Interviewer: The starting design is an antibody Fv against an archaeal MoaD/ThiS family protein.

The target: MYPSPQTIKVRKPSTLREFIEGLGTDFLYAYDRRVIIVLVNGELRWPSSRLNPDDKVTLFPIVTGG

The starting Fv: VH: EVQLVESGGGLMRPGGSLKLSCAASGFTFSEYAMSWVRQTPEKRLEWVAYINSAGNFSYYADTEKGRFTISRDNAKNTLYLQLSSLKIEDTAMYYCVRQSEGGHGLAYWGQGTSVTVSS VL: DIKMTQSPSSMYASLGERVTFTCKASQDVDNEVSWFQQRPGKSPKTLIYRASTLHDGVPSRFSGSGSGQDYSLTISSLEYEDMGVYFCLQDQNMLLTFGGGTKLELK

Predicted starting complex, target first:
Amino acid sequence: MYPSPQTIKVRKPSTLREFIEGLGTDFLYAYDRRVIIVLVNGELRWPSSRLNPDDKVTLFPIVTGG
Amino acid sequence: EVQLVESGGGLMRPGGSLKLSCAASGFTFSEYAMSWVRQTPEKRLEWVAYINSAGNFSYYADTEKGRFTISRDNAKNTLYLQLSSLKIEDTAMYYCVRQSEGGHGLAYWGQGTSVTVSS
Amino acid sequence: DIKMTQSPSSMYASLGERVTFTCKASQDVDNEVSWFQQRPGKSPKTLIYRASTLHDGVPSRFSGSGSGQDYSLTISSLEYEDMGVYFCLQDQNMLLTFGGGTKLELK
Repeated sequence: MYPSPQTIKVRKPSTLREFIEGLGTDFLYAYDRRVIIVLVNGELRWPSSRLNPDDKVTLFPIVTGG
Repeated sequence: EVQLVESGGGLMRPGGSLKLSCAASGFTFSEYAMSWVRQTPEKRLEWVAYINSAGNFSYYADTEKGRFTISRDNAKNTLYLQLSSLKIEDTAMYYCVRQSEGGHGLAYWGQGTSVTVSS
Repeated sequence: DIKMTQSPSSMYASLGERVTFTCKASQDVDNEVSWFQQRPGKSPKTLIYRASTLHDGVPSRFSGSGSGQDYSLTISSLEYEDMGVYFCLQDQNMLLTFGGGTKLELK
């Protein structure tokens, strides 16, 4: 089964990495270890990419198992 | 002018397989994410699958449960949907849809290709 | 999943009339709502995105409004070419869901 994504709208400018860090250190760790996939407006972006208000960040947890 | 032309639909039996194609023109295909959306005989619209502009991330509606595969060939300006293990409830008009810039909706729709699954 | 509810399923109106369609989301969708027109025998055509932004080439008689869970599409003065079915969509997340549609018929 594939878990549901979680989408969060950007409210203020930041880099993608700064945005993820602001969600919590557990999220940043998961991102760095590729335990989650992170999309910005449906696209894969570099951690240094600039985010603008109203951009949509979607988090896809990678779940192993049956 | 943005043009999306679907093909490959037809009449199938349950359990069969079918590959749909969508030829894109009038825009730089490789810069846009794409989706397949279907319309049932009851006229309900259902999102089916998504693929990002590079073709290296895809996501599917839960109802497909691993039966459908979306892909694209950016060199040929073509989007694909592989339908497998077809069920009667997969009967629909299948639309190729270009996503909007900035992730805020579905911008342009093709004309559709019809898939009918019956025993 | 976020459910989008459109009612009524059909309505009748005369040329020149102001017509309003409504759509209710089962939760706050933060203005991530689109509207589509499907004329008889045709594919859907995008009218509005982000609740109120008019898609390129769409006549100015169309407008969108709303917030939170409640969204509307308005035709200020109905024209013959506006007959068809109108759908809303939420795209707040990547699990896109459509409303059931409202059919507009000429009186």

How does it sit?

Designer: Every structure and binding outcome here is a computer prediction, not a measurement. Numbering is sequential along each chain; binder residues carry VH or VL, and the rest are the target's.

VH Phe57, VH Tyr59 and VL Met94 cover a hydrophobic patch around Ile37, Leu39 and Phe60. VH Tyr50 hydrogen-bonds to the Gly42 backbone, and VH Ser53 to Glu43. VL Asp30, VL Glu32 and VL Asp91 form salt bridges with a basic patch of Lys9, Arg11 and Lys56.

Interviewer: VH Ala33 grazes Glu43, VH Tyr59 lies against Pro5 and Phe60, and the VH Gly103 backbone bonds to Lys56. Any binding benefit from VH Ala33→Arg, VH Tyr59→Trp and VH Gly103→Gln?

Designer: None. They're a large predicted liability. The Fv docks differently, with the arginine at Asp26, the tryptophan at Phe27 and Pro61, and the glutamine at Thr25 and Tyr29. The added bulk may not fit the original site.

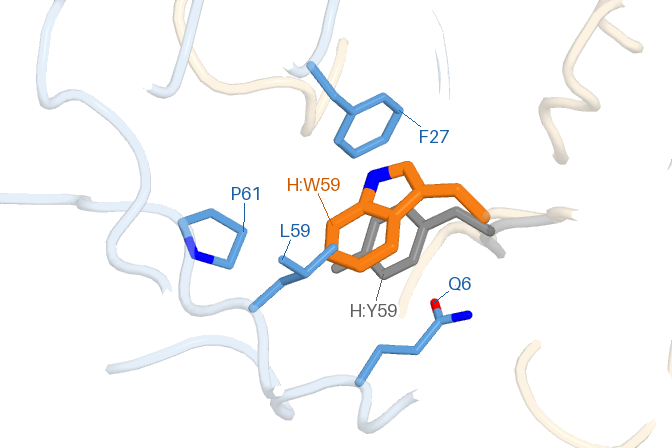
VH Tyr59→Trp near Gln6, Phe27, Leu59 and Pro61, old binder overlaid on the new pose, with the old side chain gray, the new orange and target residues blue. Dashes in these pictures mark polar contacts in a single prediction; the text goes by what most predictions agree on, which may be fewer bonds.

Interviewer: VH Tyr50 holds Gly42, VH Tyr59 covers Pro5 and Phe60, and VH Gly102 skims Asn41. Is the effect of VH Tyr50→Trp, VH Tyr59→Trp and VH Gly102→Trp positive, negative or null?

Designer: Negative, as modelled. VH Trp50 reaches Leu39 and VH Trp59 adds Tyr2, but the Gly42 hydrogen bond disappears. Extra ring surface probably doesn't repay that loss.

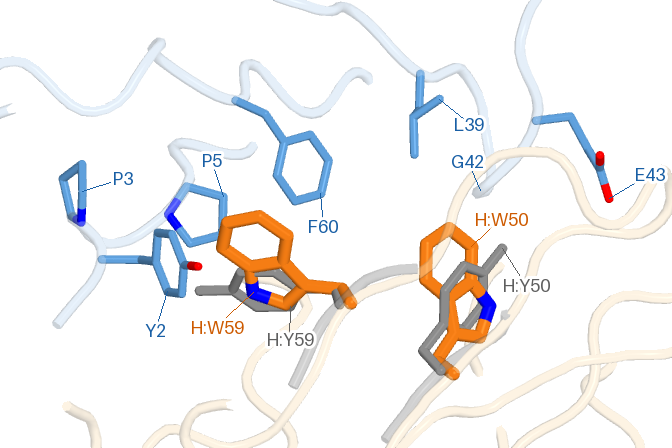
VH Tyr59→Trp and VH Tyr50→Trp with Tyr2, Pro5, Leu39, Gly42 and Phe60.

Interviewer: VH Asn52 sits loosely by Glu43, VL Asp30 pairs with Lys9 and Arg11, and VL Asp91 with Lys56. What is the expected affinity change for VH Asn52→Phe, VL Asp30→Ile and VL Asp91→Phe?

Designer: A large decrease. The Fv relocates, setting the new rings against Phe27, Tyr29 and their neighbours. Removing two acids plausibly loosens its hold on the basic patch.

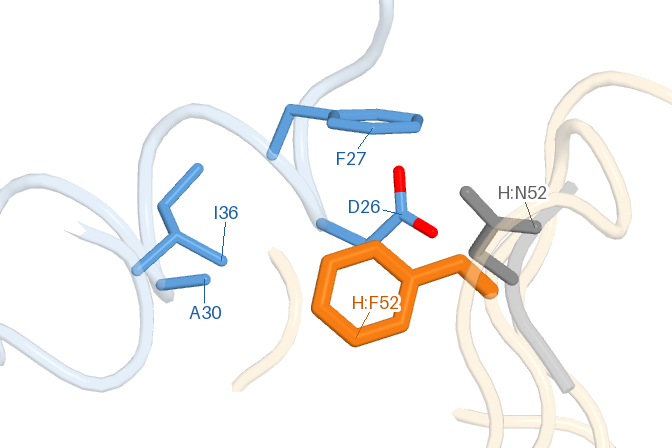
VH Asn52→Phe with Asp26, Phe27, Ala30 and Ile36, old binder overlaid on the new pose.

Interviewer: VH Asn52 brushes Glu43, VH His104 meets Asp54 and Lys56, and VL Gln92 scarcely reaches Thr7 and Lys56. Do VH Asn52→Thr, VH His104→Thr and VL Gln92→Phe improve binding?

Designer: Yes, in the prediction, and this becomes the current lead. VH Thr52 rests on Glu43, VH Thr104 hydrogen-bonds to Lys56, and VL Phe92 covers Thr7 while its backbone bonds to it. The closer fit seems to outweigh a lost salt bridge between VL Arg50 and Asp54.

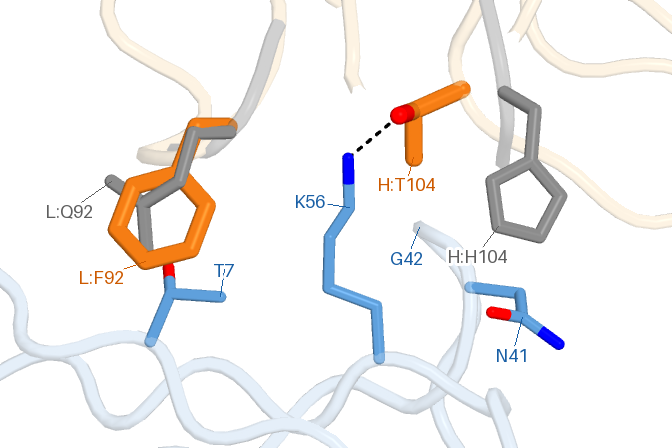
VH His104→Thr and VL Gln92→Phe with Thr7, Asn41 and Lys56, old binder overlaid on the new pose.

Interviewer: VH Glu31 has no stable partner, while those threonines touch Glu43 and Lys56. Any benefit from VH Glu31→Lys with the reversals VH Thr52→Asn and VH Thr104→His?

Designer: No predicted benefit, no harm. The histidine regains Asp54, and VL Phe92 trades its Thr7 hydrogen bond for contact with Lys9. The two arrangements appear comparable, and the lead stands.

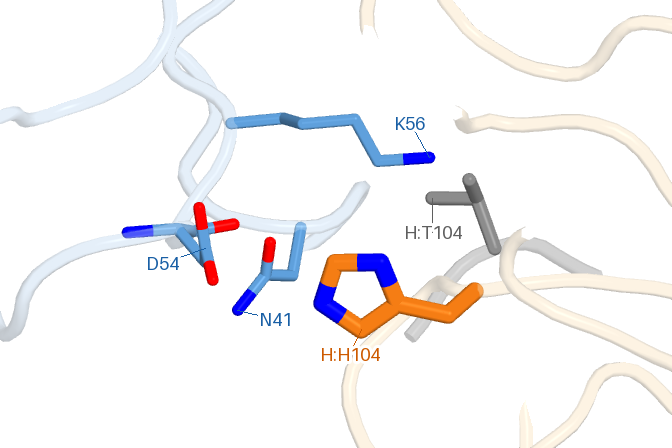
VH Thr104→His with Asn41, Asp54 and Lys56, old binder overlaid on the new pose.

Interviewer: With the same two reversals and VH Glu31→Ser instead, is the effect positive, negative or null?

Designer: Essentially null, as computed. The serine finds no partner either. Both designs retain VL Phe92, suggesting that it drives the earlier gain, though it is never tested alone.

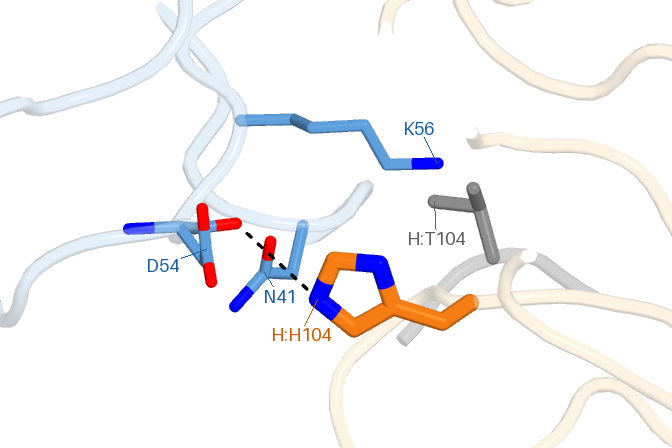
VH Thr104→His beside Asn41, Asp54 and Lys56, old binder overlaid on the new pose.

Interviewer: VH Tyr50 bonds to Gly42, VH Gly103 now grazes Asn41, and VL Phe92 holds Thr7. What change is expected from VH Tyr50→Leu, VH Gly103→Asn and VL Phe92→Glu?

Designer: A steep drop in predicted affinity. All three newcomers make only glancing contact. Losing two rings, along with the hydrogen bonds at those positions, is the likely cost.

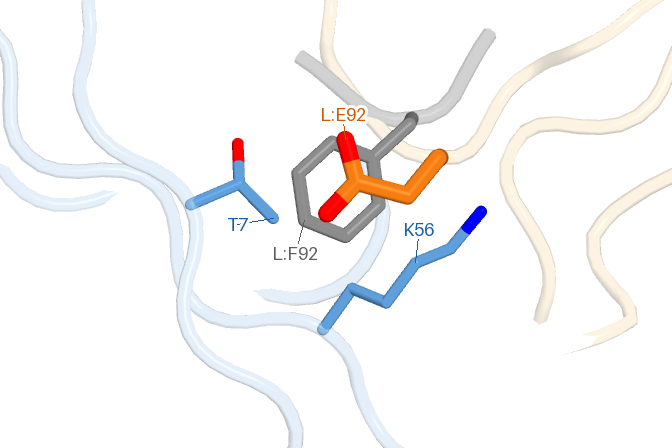
VL Phe92→Glu with Thr7 and Lys56.

Interviewer: VH Tyr59 touches Phe60, VL Asp91 pairs with Lys56, and VL Phe92 covers Thr7. Do VH Tyr59→Gln, VL Asp91→Tyr and VL Phe92→Tyr improve binding?

Designer: No, predicted binding is much worse. Phe60 and Thr7 stay covered, but VL Tyr91 finds no partner, and the Thr7 hydrogen bond and several Lys9 contacts go. A bulky ring at VL position 91 may displace the neighbouring loops.

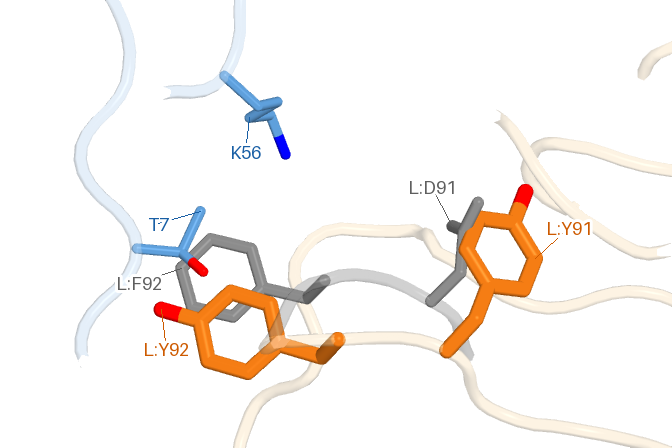
VL Phe92→Tyr and VL Asp91→Tyr with Thr7 and Lys56.

Interviewer: VH Asn56 touches Leu44, VH Phe57 nestles among Ile37, Leu39, Leu44 and Phe60, and VH Gly102 skims Asn41. Any benefit from VH Asn56→Ile, VH Phe57→Lys and VH Gly102→Ser?

Designer: None. They're a major predicted liability, with no reliable docking to inspect. A charged lysine presumably suits that hydrophobic patch poorly.

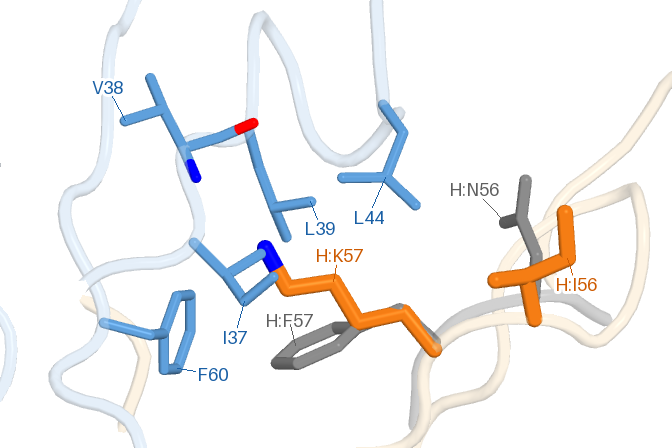
VH Phe57→Lys and VH Asn56→Ile, overlaid on the earlier pose, with Ile37, Leu39, Leu44 and Phe60.

Interviewer: VH Phe57 fills that patch, VL Asn93 brushes Pro5 and Thr7, and VL Met94 touches Thr58. Are VH Phe57→Leu, VL Asn93→Tyr and VL Met94→Leu positive, negative or null?

Designer: Strongly negative in the model, and the placement is uncertain. Leucine may be too small to replace the ring, though either VL swap could contribute.

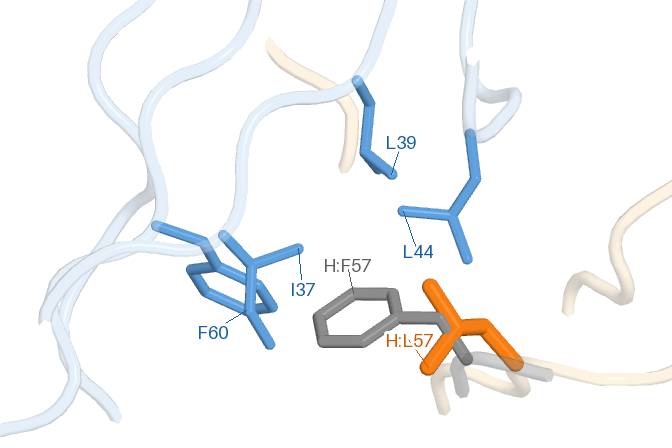
VH Phe57→Leu with Ile37, Leu39, Leu44 and Phe60.

Interviewer: VH Thr52 rests on Glu43, VL Asp30 pairs with Lys9, and VL Glu32 with both Lys9 and Lys56. What is the expected affinity change for VH Thr52→Asn, VL Asp30→Trp and VL Glu32→Tyr?

Designer: A large decrease, with no trustworthy pose. The VH reversal is tolerated in other designs, so suspicion falls on the aromatics, which can't balance the lysines' charge.

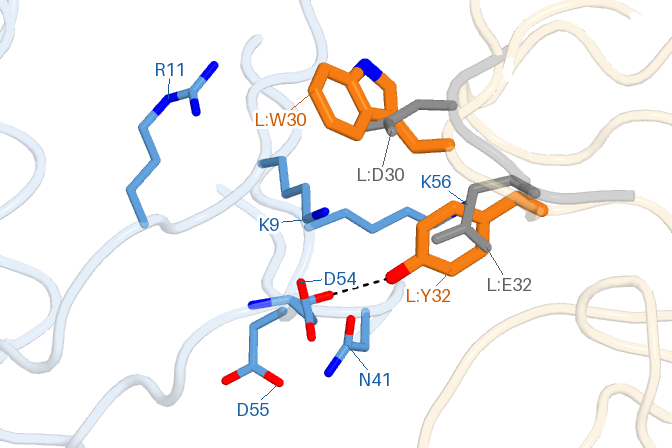
VL Glu32→Tyr and VL Asp30→Trp with Lys9, Arg11, Asp54 and Lys56.

Interviewer: VH Thr52 meets Glu43, VH Tyr59 meets Phe60, and VL Asp30 holds Lys9. Do VH Thr52→Val, VH Tyr59→Arg and VL Asp30→Ile improve binding?

Designer: No, they make modelled binding far worse. The valine sits loosely, the arginine lies on Phe60, and the isoleucine touches Lys9 without a salt bridge. Removing charge beside a lysine and adding it over a hydrophobic surface probably both hurt.

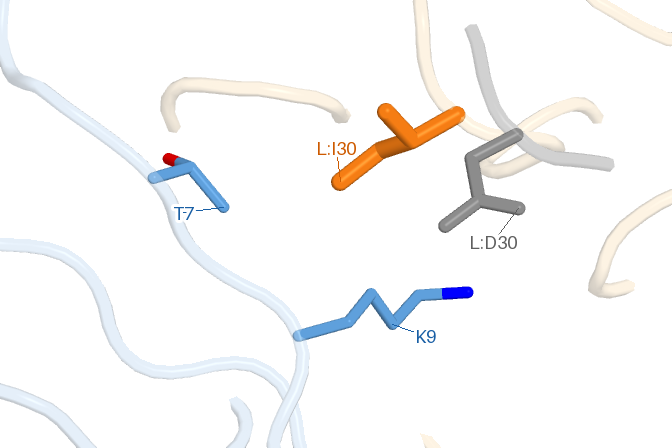
VL Asp30→Ile with Thr7 and Lys9.

Interviewer: VH Ala33 grazes Glu43, VH Asn56 touches Leu44, and VH Phe57 spans the hydrophobic patch. Any benefit from VH Ala33→Val, VH Asn56→Gly and VH Phe57→Leu?

Designer: None. The prediction is much poorer and yields no dependable pose. Trimming two adjacent side chains may leave the patch underfilled.

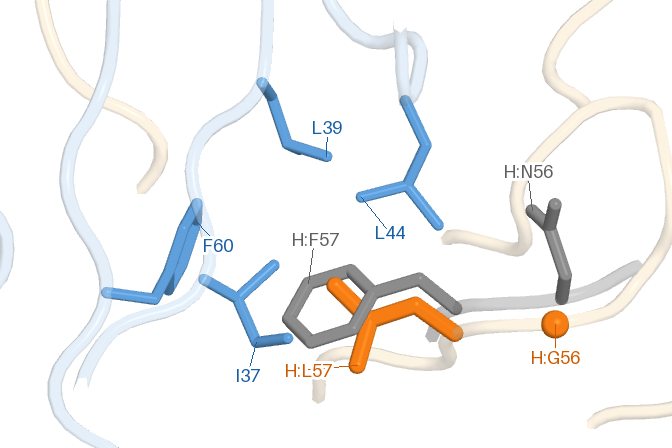
VH Phe57→Leu and VH Asn56→Gly, overlaid on the earlier pose, with Ile37, Leu39, Leu44 and Phe60.

Interviewer: VH Asn56 and VH Phe57 share Leu44, while VL Asp30 pairs with Lys9. Is the effect of VH Asn56→Ile, VH Phe57→Gly and VL Asp30→Ile positive, negative or null?

Designer: Sharply negative, as predicted. No convincing complex emerges, plausibly because the hydrophobic and basic patches each lose a partner.

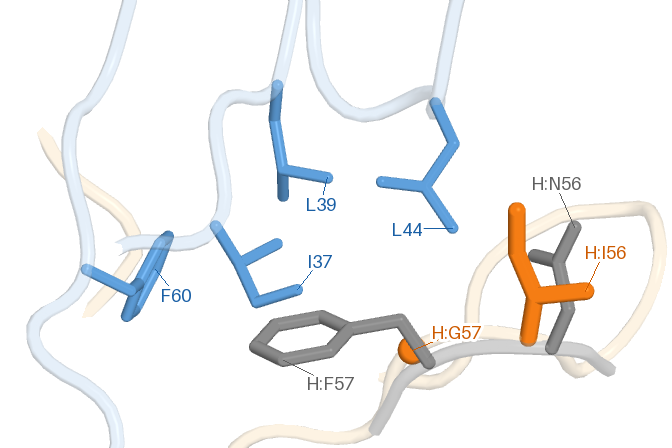
VH Phe57→Gly and VH Asn56→Ile, overlaid on the earlier pose, with Ile37, Leu39, Leu44 and Phe60.

Interviewer: VH Tyr50 bonds to Gly42, VL Glu32 bridges both lysines, and VL Asn93 skims Pro5 and Thr7. What affinity change is expected from VH Tyr50→Asn, VL Glu32→Gln and VL Asn93→His?

Designer: A large decrease. The Fv shifts, and none of the three keeps a lasting contact. Asparagine probably lacks tyrosine's reach, and glutamine can't form salt bridges.

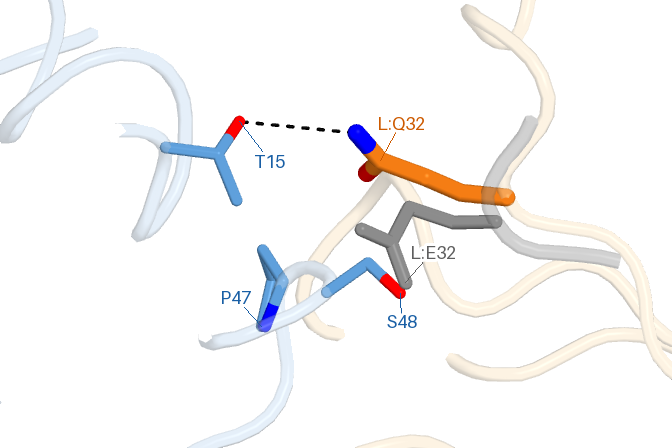
VL Glu32→Gln with Thr15, Pro47 and Ser48, old binder overlaid on the new pose.

Interviewer: VH Gln99 has no regular partner, VL Asp91 pairs with Lys56, and VL Met94 touches Thr58. Do VH Gln99→His, VL Asp91→Asn and VL Met94→Phe improve binding?

Designer: Yes, predicted binding improves, and all three join the current lead. VL Phe94 settles against Leu39 and Phe60, while the other two make no steady contact. Better hydrophobic packing is a plausible reason. VL Asp30 also picks up Lys56, perhaps covering for the lost acid.

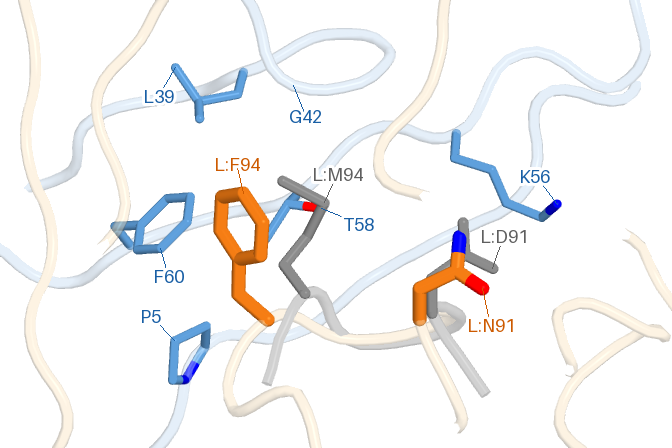
VL Met94→Phe and VL Asp91→Asn with Leu39, Lys56, Thr58 and Phe60.

Interviewer: VH Ala33 still grazes Glu43, VL Glu32 now pairs only with Lys56, and VL His55 has no stable contact. Any benefit from VH Ala33→Gln, VL Glu32→Asp and VL His55→Ala?

Designer: None. Together they're a predicted liability. The glutamine bonds to the Asn41 backbone and lies against Glu43, and VL Asp32 keeps the salt bridge. But VL Asp30 loses Lys56, which may offset the gains.

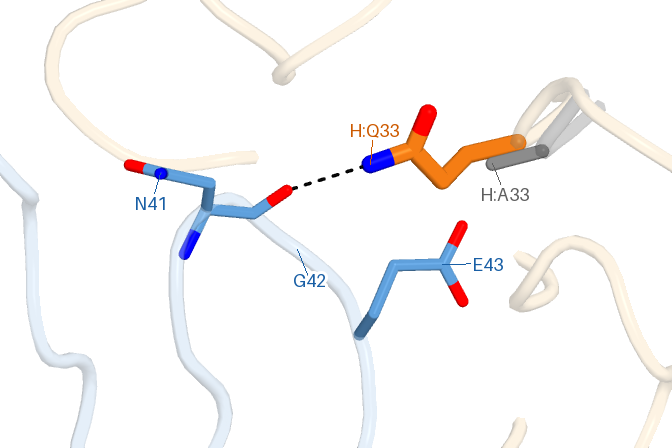
VH Ala33→Gln with Asn41, Gly42 and Glu43.

Interviewer: Take VH Ala33→Gln by Glu43 and VL Glu32→Asp by Lys56 again, now with VH Glu101→Lys at a position lacking steady contact. Positive, negative or null?

Designer: Positive in the model, making this the current lead. The glutamine and aspartate behave as before, and VL Asp30 keeps Lys56. The difference could come from adding VH Lys101 or retaining VL His55. Neither steadily touches the target, so the contacts don't settle it.

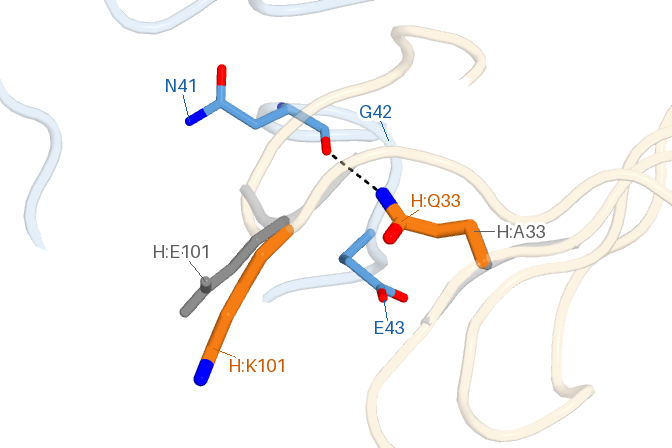
VH Ala33→Gln and VH Glu101→Lys with Asn41, Gly42 and Glu43.

Interviewer: Which design is best overall?

Designer: That one, with a confidently modelled interface and far better predicted binding than the start. It carries VH Gln33, VH Thr52, VH His99, VH Lys101 and VH Thr104, plus VL Asp32, VL Asn91, VL Phe92 and VL Phe94.

Its sequence: VH: EVQLVESGGGLMRPGGSLKLSCAASGFTFSEYQMSWVRQTPEKRLEWVAYITSAGNFSYYADTEKGRFTISRDNAKNTLYLQLSSLKIEDTAMYYCVRHSKGGTGLAYWGQGTSVTVSS VL: DIKMTQSPSSMYASLGERVTFTCKASQDVDNDVSWFQQRPGKSPKTLIYRASTLHDGVPSRFSGSGSGQDYSLTISSLEYEDMGVYFCLQNFNFLLTFGGGTKLELK

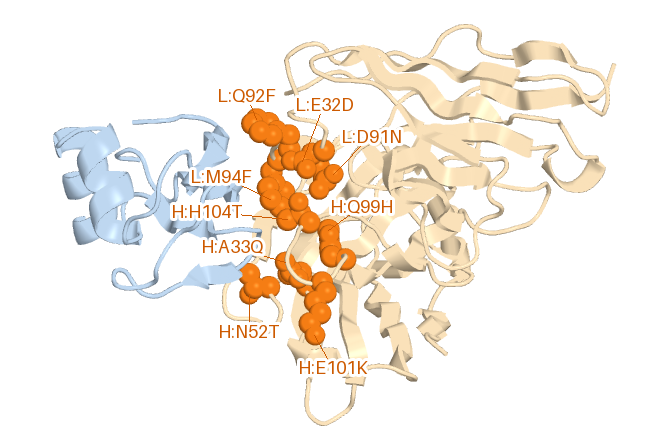
The final complex, target pale blue and binder pale orange, with side chains that differ from the start as orange spheres.

Interviewer: What does this target want from a binder?

Designer: The swaps come in groups, so individual roles are inferred. The predictions favor aromatic rings on the hydrophobic face: VH Phe57 across Ile37, Leu39, Leu44 and Phe60, with VH Tyr59 and VL Phe94 over Pro5 and Phe60. Nearby, they favor VL Phe92 and VL Asn93 against Thr7.

They also favor hydrogen bonds along Asn41, Gly42 and Glu43, supplied by VH Gln33, VH Tyr50 and VH Ser53, and acids at VL positions 30 and 32 facing Lys9 and Lys56. VL position 91 can give up its charge for a small asparagine, but designs with a ring there fare badly. So do those that replace VH Phe57, VH Tyr50 or VH Tyr59, even with another hydrophobic residue, or that remove the charge at VL position 30 or 32.